A Minibinder for RNA 2',3'-Cyclic Phosphodiesterase

The target is an RNA 2',3'-cyclic phosphodiesterase from Eubacteriales, possibly a single domain of it. The site is built from strands and loops and mixes aromatic, polar and charged side chains.

Target sequence: MRVFIAIEFEQHIKDYLNKIQKQVMSYSTDGNFSRPENFHLTLKFIGEVQPSFLGSITAAMAQSVHGIKPFKLRLHNLGNFPRGNKMIIWMGVGGELDVLNLLFNQLETSLGSIGIAKDTRGYSPHITLGREVRLAVPFSKVASAVAIDHQQQIIEVHKISLMESKREEGRLMYIPLHRQPLAD

The starting binder, 65 residues long: QELYPSSLGLTAEEMFQIFKEYKKKNGKGKSDEELIYEFLSQYIQEPEEFEDMYDYILGKVREEQ

Here is the predicted structure of the unmutated complex.
């Protein structure tokens, strides 16, 4: 089974991200845009594991949250990762990034102790909106045209979630297997 | 650019060409599914991008059979 650890969002955040995504789509000629129910902030892509290993992962998640109280993030600016003449378009995050980075580092340490390798590329938090995107205009025009309310859309982080990634009838499904509350 | 993760910055077709060379070197005794998973795990750290690329490469391998 394929698994990853993420921050899940409340519905009002998913609805706002979908509003932004629709604006990006209006400038696009092509793309594989994420379904709004799948919006998330990845902390760690673990990959293929045997079901018997899930208990070790959830124990590592419990260790990783020690001393980390609930915290707040906000939406930042749109960004992209180029893939030739296509791109991945994502929403950046701001707010209590020092707490987010502490959580990421503690998670990497706890997972490392059970044999899950650290990511050597560093952590760059982002929320994927679409993959394989072709824009009809330069990305800089999309980024300036799409108004983002940096102050009103607050992501309240109370837990981290172990998610199963599986495909059902051609649809990519993210199924929560375990939700680990933050401290306090 | 290093502040944001990238799967080499390559197109899906470029990734498939690199996978074919990986299969030549590492393919003995493994299924295509195993080889694709091992290959992509070295480069892709986002669930949606991983699944998109996995399906693409698997489809291309099956077309060449």

All structures and binding effects described here are computed, and none is measured. Every swap is in the binder, and each variant is made from and compared with the best design so far, called the template.

What does Tyr4Lys do in the binder's opening loop?

Result: It is predicted to be harmless, and the template stands. Tyrosine lies against target Phe81, Trp90 and Ser124, whereas lysine only grazes target Arg121. That aromatic packing appears dispensable.

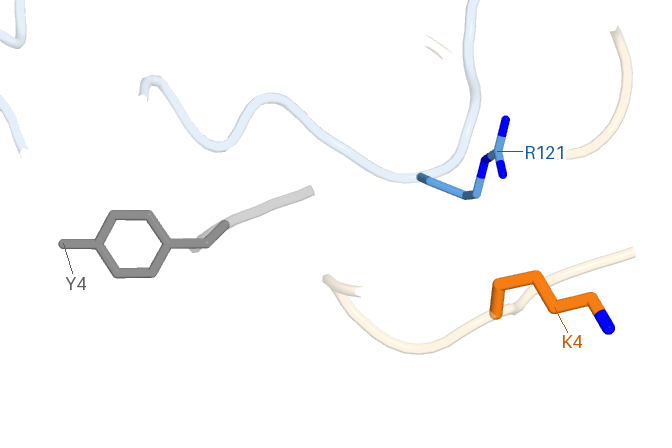
Tyr4Lys near target Arg121, with the old binder laid onto the new pose; the old side chain is gray, the new one orange and target residues blue. Here and below, any dashes link polar atoms that lie close in one sampled model; the description keeps to bonds found in a majority of the models.

How does Tyr37His/Gln45Arg fare, in helix 2 and the following loop?

Result: The calculation favors it, and it becomes the template. His37 keeps tyrosine's hydrogen bond to the backbone of target Glu48, and touches target Arg2 in place of Gly47. Arg45 adds a salt bridge to target Asp119, which glutamine merely rests against. That charge pairing may outweigh losses elsewhere, including binder Glu48's bridge to target Arg131, but neither swap is tested alone.

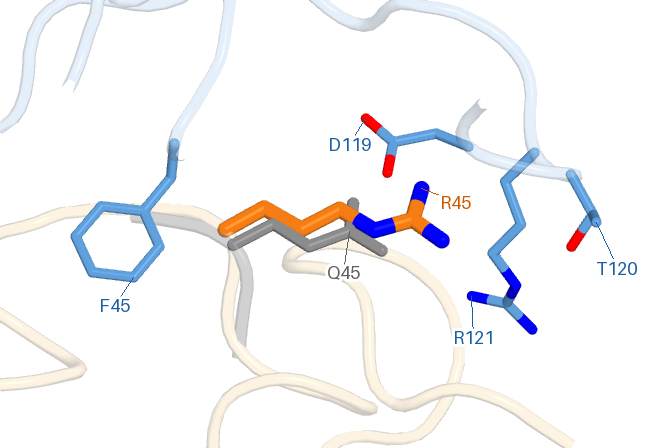
Gln45Arg with target Phe45, Asp119, Thr120 and Arg121.

And Tyr4Phe, which removes a hydroxyl?

Result: Predicted binding is essentially unchanged, so the template stays. Tyr4 now only skims the target, and the replacement's one bond, to target Ser124, uses its backbone. The hydroxyl seems to contribute little.

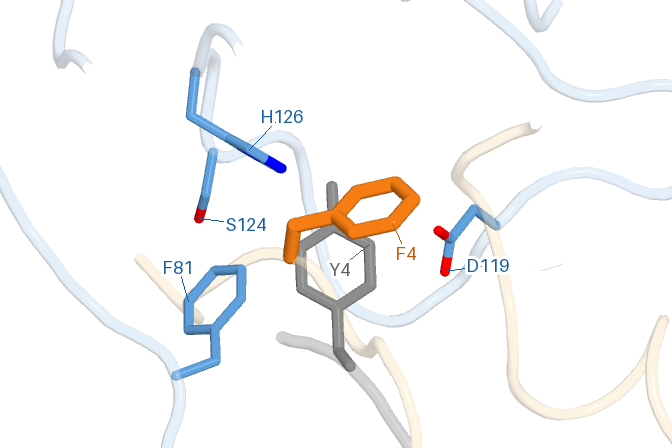
Tyr4Phe with target Phe81, Asp119, Ser124 and His126, the old binder laid onto the new pose.

What happens with Pro47Leu, at the start of helix 3?

Result: It is predicted to be very harmful and is dropped. Proline nestles against target Phe4, His40, Phe45 and Tyr174, while the leucine variant cannot be placed with confidence. Proline's compact ring probably both fits this aromatic pocket and steadies the start of the helix.

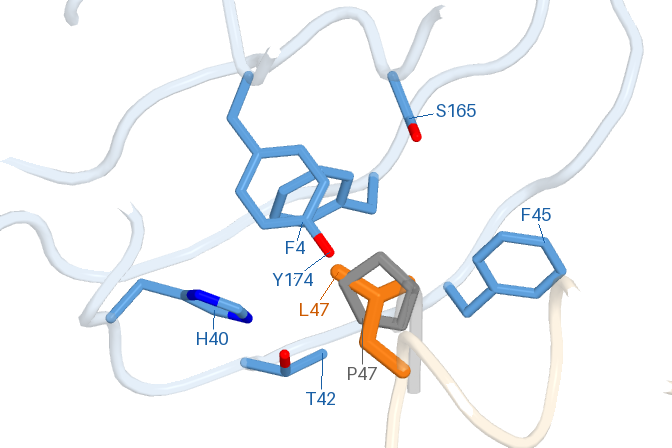
Pro47Leu with target Phe4, His40, Phe45 and Tyr174.

Does removing a methyl group with Thr11Ser matter?

Result: This loop swap is predicted to strengthen binding and joins the template. Both side chains only brush target Arg83 and Gly84, but binder Gly9 gains a backbone-to-backbone hydrogen bond with Gly84. The benefit may be indirect, with an unbranched residue letting the loop settle.

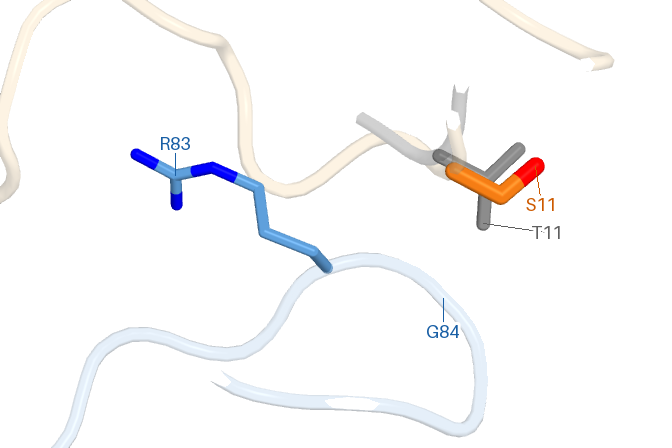
Thr11Ser with target Arg83 and Gly84.

What about Leu10Lys/Ala12Gln/Ser41Leu/Glu48Asp?

Result: The set is predicted to be helpful, and all four swaps are carried forward. Gln12 in helix 1 reaches target Glu132, and Leu41 in helix 2 covers target Phe45, both from positions previously without steady contact. Loop residue 10 remains peripheral.

In helix 3, the shorter Asp48 gives up target Ser34 and Leu172 and touches Thr128, keeping its contact with Arg131 and its backbone bond to Tyr174. Binder Asp52 gains a hydrogen bond to target Asn32. Leucine on an aromatic ring is a plausible gain, but the credit cannot be divided.

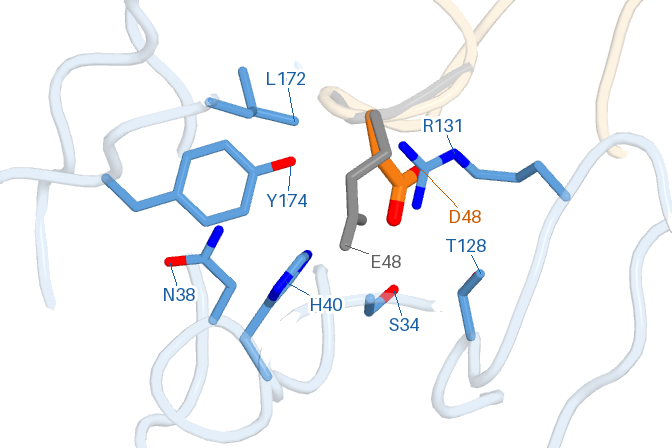
Glu48Asp with target Ser34, Thr128, Arg131, Leu172 and Tyr174.

Where does Gly9Asp/His37Asn/Glu49Ile/Glu51Tyr lead?

Result: The calculation strongly disfavors it, and it is set aside. No reliable pose emerges. In the template, Gly9 and His37 bond to the target's backbone, while Glu49 and Glu51 in helix 3 pair with target Arg83 and Arg2. Removing two acids that face arginines is a likely cost, though any of the swaps could contribute.

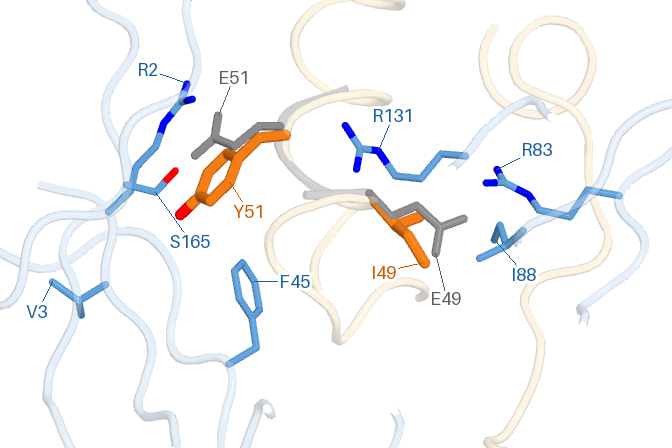
Glu51Tyr and Glu49Ile with target Arg2, Arg83, Ile88 and Ser165.

What is the effect of Ser7Leu/Glu46Asp/Met53Leu/Asp55Glu?

Result: Together they are predicted to be harmless, leaving the template in place. Leu7 loses serine's hydrogen bond to target Arg83, and Asp46, in the loop before helix 3, appears too short for glutamate's bond to target Thr42. Residue 53 has no steady contact either way, and Glu55 preserves the salt bridge to target Arg167. Binder Asp48 gains contact with target Tyr174, so losses and gains may cancel.

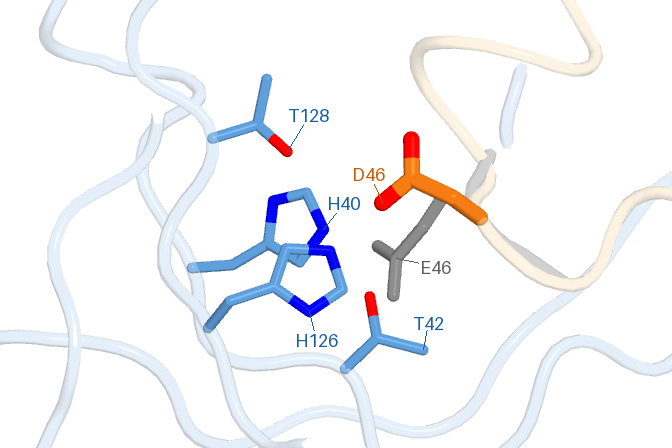
Glu46Asp with target His40, Thr42, His126 and Thr128.

How does helix 3 respond to Asp48Asn/Glu49Arg?

Result: The pair is predicted to weaken binding and is not kept. Asn48 retains aspartate's contacts without its charge. Arg49 finds hydrogen bonds to target His126 and Thr128, but puts a positive charge beside target Arg83, where glutamate makes a salt bridge. Binder Gly9 also loses its backbone bond. Repulsion is a reasonable suspect, although the swaps are not separated.

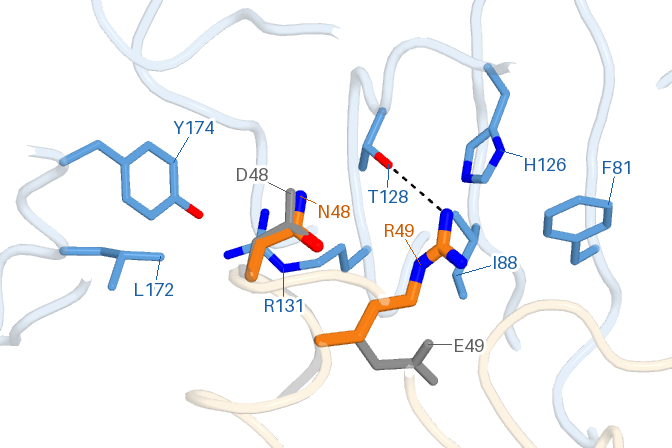
Asp48Asn and Glu49Arg with target Phe81, His126, Thr128 and Arg131.

What comes of Gln1Phe/Lys10Gln/Ser11Leu/His37Arg?

Result: Predicted binding weakens sharply, and the template holds. Arg37 trades histidine's bond to the backbone of target Glu48 for a salt bridge with that residue, but approaches the like charge of target Arg2. Leu11 presses on target Arg83, while residues 1 and 10 make no steady contact. Binder Gly9 and Gln12 lose their partners, so the trouble could lie in the opening loop, helix 2 or both.

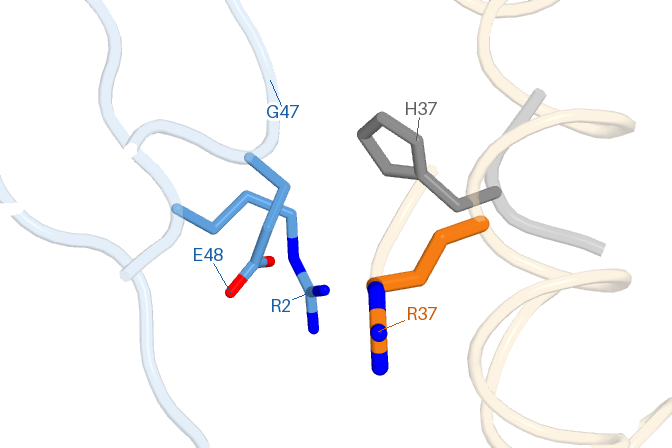
His37Arg with target Arg2, Gly47 and Glu48.

Does the branched side chain of Tyr4Ile make a difference?

Result: The calculation is indifferent, and tyrosine stays. Neither residue holds a steady contact here, consistent with a loop position that now contributes little.

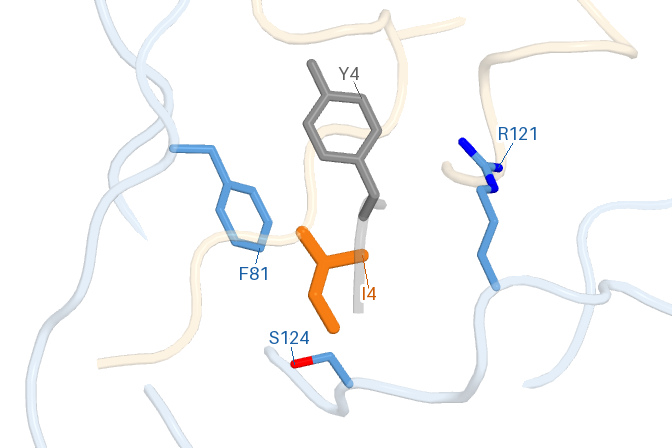
Tyr4Ile with target Phe81, Arg121 and Ser124.

How about Gln1Tyr/Ile44Phe/Glu46Thr/Asp48Trp?

Result: This variant is predicted to be severely harmful and is discarded. Its placement is too uncertain to read contacts. In the template, Gln1 is free and Ile44 grazes target Phe45, whereas Glu46 bonds to target Thr42 and Asp48 sits against target Thr128 and Arg131. Tryptophan may overfill a space that accommodates Glu, Asp and Asn, but it is only one of four changes.

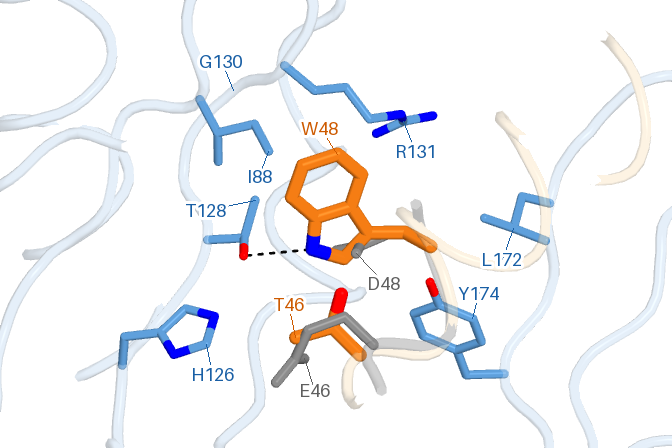
Asp48Trp and Glu46Thr with target His126, Thr128, Arg131 and Tyr174.

What follows from Ser6Ala/Gln12Tyr/His37Phe/Gln42His?

Result: It is heavily disfavored by the calculation, so nothing carries forward. Residues 6 and 42 remain marginal, and Tyr12 touches target Glu132 as glutamine does. Phe37 lies against target Arg2 and Glu48 but cannot donate the hydrogen bond that histidine and tyrosine give to the latter's backbone. Binder Glu51 also loses its bond to target Ser165. The missing donor may matter, though it is not isolated.

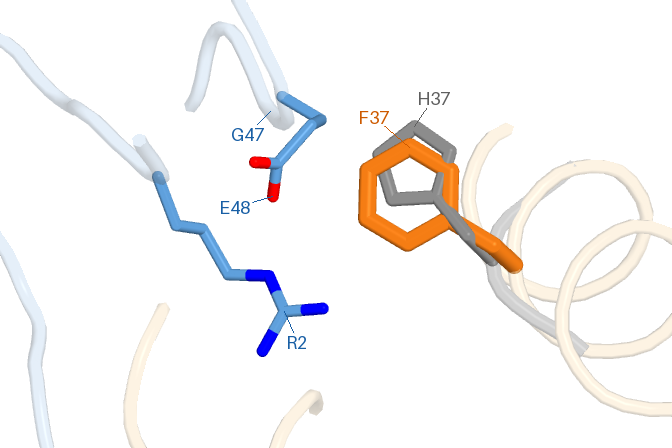
His37Phe with target Arg2, Gly47 and Glu48.

What does Asp52Trp do in helix 3?

Result: This single swap is predicted to weaken binding greatly and is left behind. Aspartate bridges target Arg131 and Arg167 and hydrogen-bonds to Asn32. Tryptophan only leans on target Arg131 and Glu132, and binder Gly9, Gln12 and Asp48 each lose a contact. A bulky neutral ring seems a poor substitute for a small acid between two positive charges.

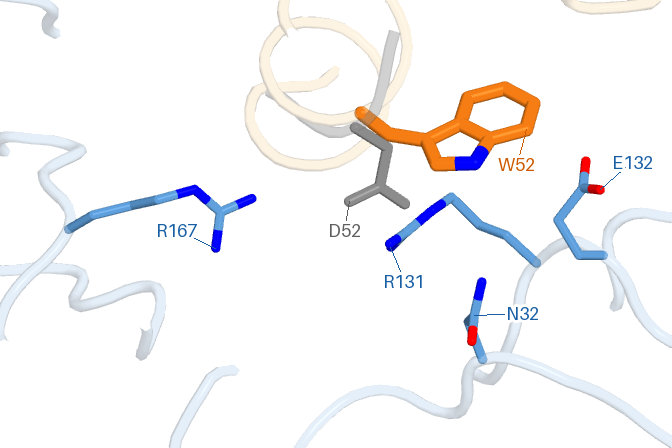
Asp52Trp with target Asn32, Arg131, Glu132 and Arg167.

And Ser6Tyr/Ser11Asp, both in the opening loop?

Result: The pair is predicted to be neutral, and the template is retained. Tyr6 reaches target Phe81, which serine does not, and Asp11 skims target Arg83 and Gly84 much as serine does. Binder Asp48 adds contact with target Tyr174. The contacts do not explain why these additions bring no gain.

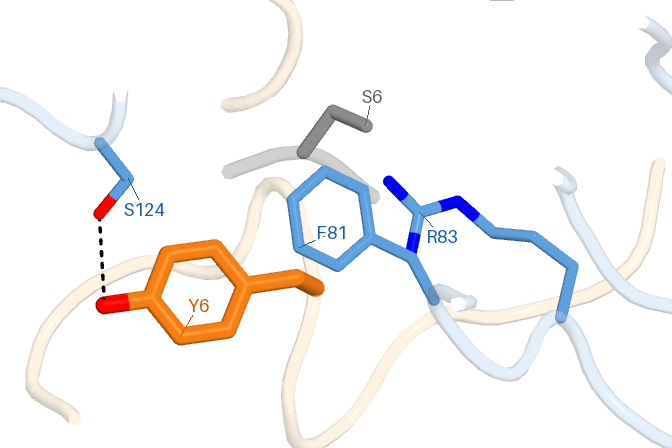
Ser6Tyr with target Phe81, Arg83 and Ser124, the old binder laid onto the new pose.

How does Tyr4His/Gly9Asn/Lys10Leu/Leu41Ile compare?

Result: It is predicted to be harmless but no better, so the template remains. Asn9 keeps the backbone bond to target Gly84 and adds contact with Pro82, so glycine is not required there. Ile41 covers target Phe45 as leucine does, and residues 4 and 10 stay at the margins.

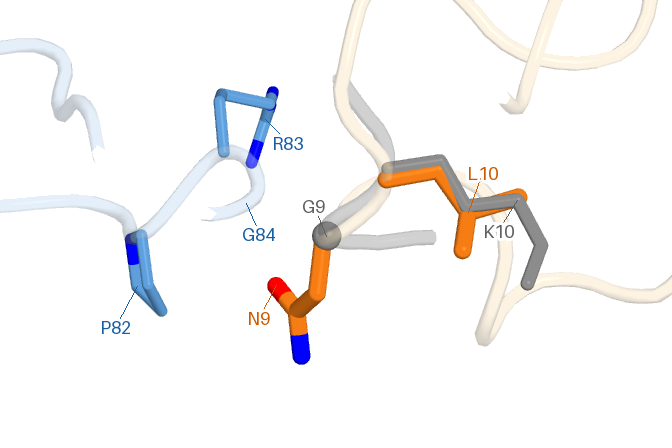
Gly9Asn and Lys10Leu with target Pro82, Arg83 and Gly84.

What happens with Glu2Trp/Pro47His?

Result: The calculation disfavors this pair by a wide margin, and it is not adopted. Residue 2 has no steady contact before or after. His47 occupies proline's aromatic pocket and even hydrogen-bonds to target His40, yet binder Asp48 and Glu51 lose their bonds to target Tyr174 and Ser165. As with leucine, a larger residue may unseat helix 3, though Trp2 could share the blame.

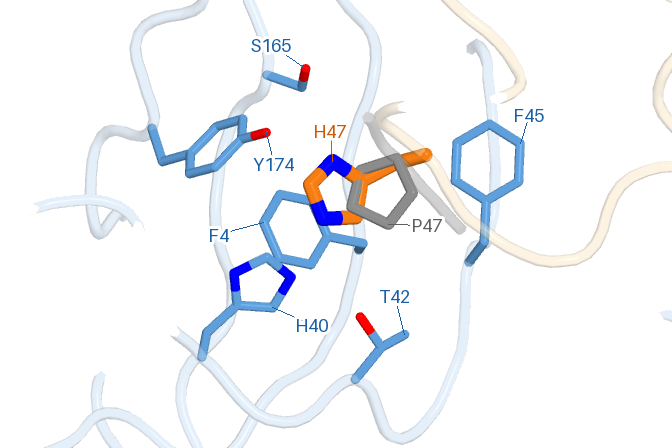
Pro47His with target Phe4, His40, Phe45 and Tyr174.

The best design overall carries Leu10Lys/Thr11Ser/Ala12Gln/Tyr37His/Ser41Leu/Gln45Arg/Glu48Asp. It is predicted to bind far better than the start, with a confidently modelled interface.

Its sequence: QELYPSSLGKSQEEMFQIFKEYKKKNGKGKSDEELIHEFLLQYIREPDEFEDMYDYILGKVREEQ

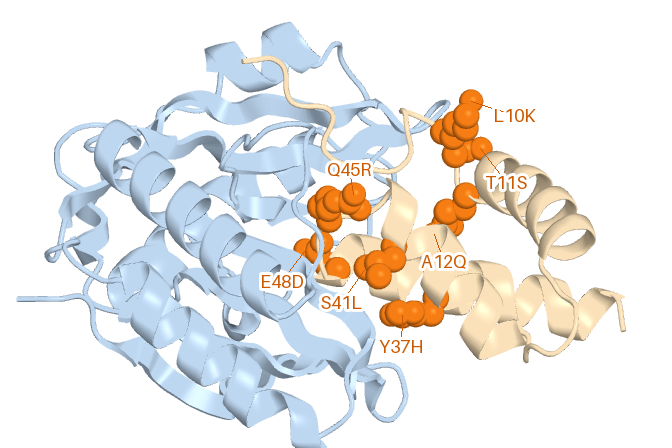
The final complex, with the target pale blue, the binder pale orange and side chains that differ from the start as orange spheres.

So what does this target want? The predictions favor an acidic helix 3 led by a compact proline. Binder Pro47 sits among target Phe4, Phe45 and Tyr174, and binder Phe50 adds packing on Phe45. Binder Glu49, Glu51, Asp52 and Asp55 meet target Arg83, Arg2, Arg131 and Arg167. Single swaps support Pro47 and Asp52; evidence for the others comes from contacts and combined swaps.

Around this core, the predictions favor modestly sized acids at binder positions 46 and 48, a hydrogen-bonding ring at 37, leucine or isoleucine at 41, and arginine at 45 facing target Asp119. They also favor a small, unbranched residue at 11, with residue 9 bonded to the backbone of target Gly84, while position 4 is permissive. They argue against replacing Pro47, putting bulky rings in place of helix 3's acids, and bringing positive charges close to target Arg2 or Arg83.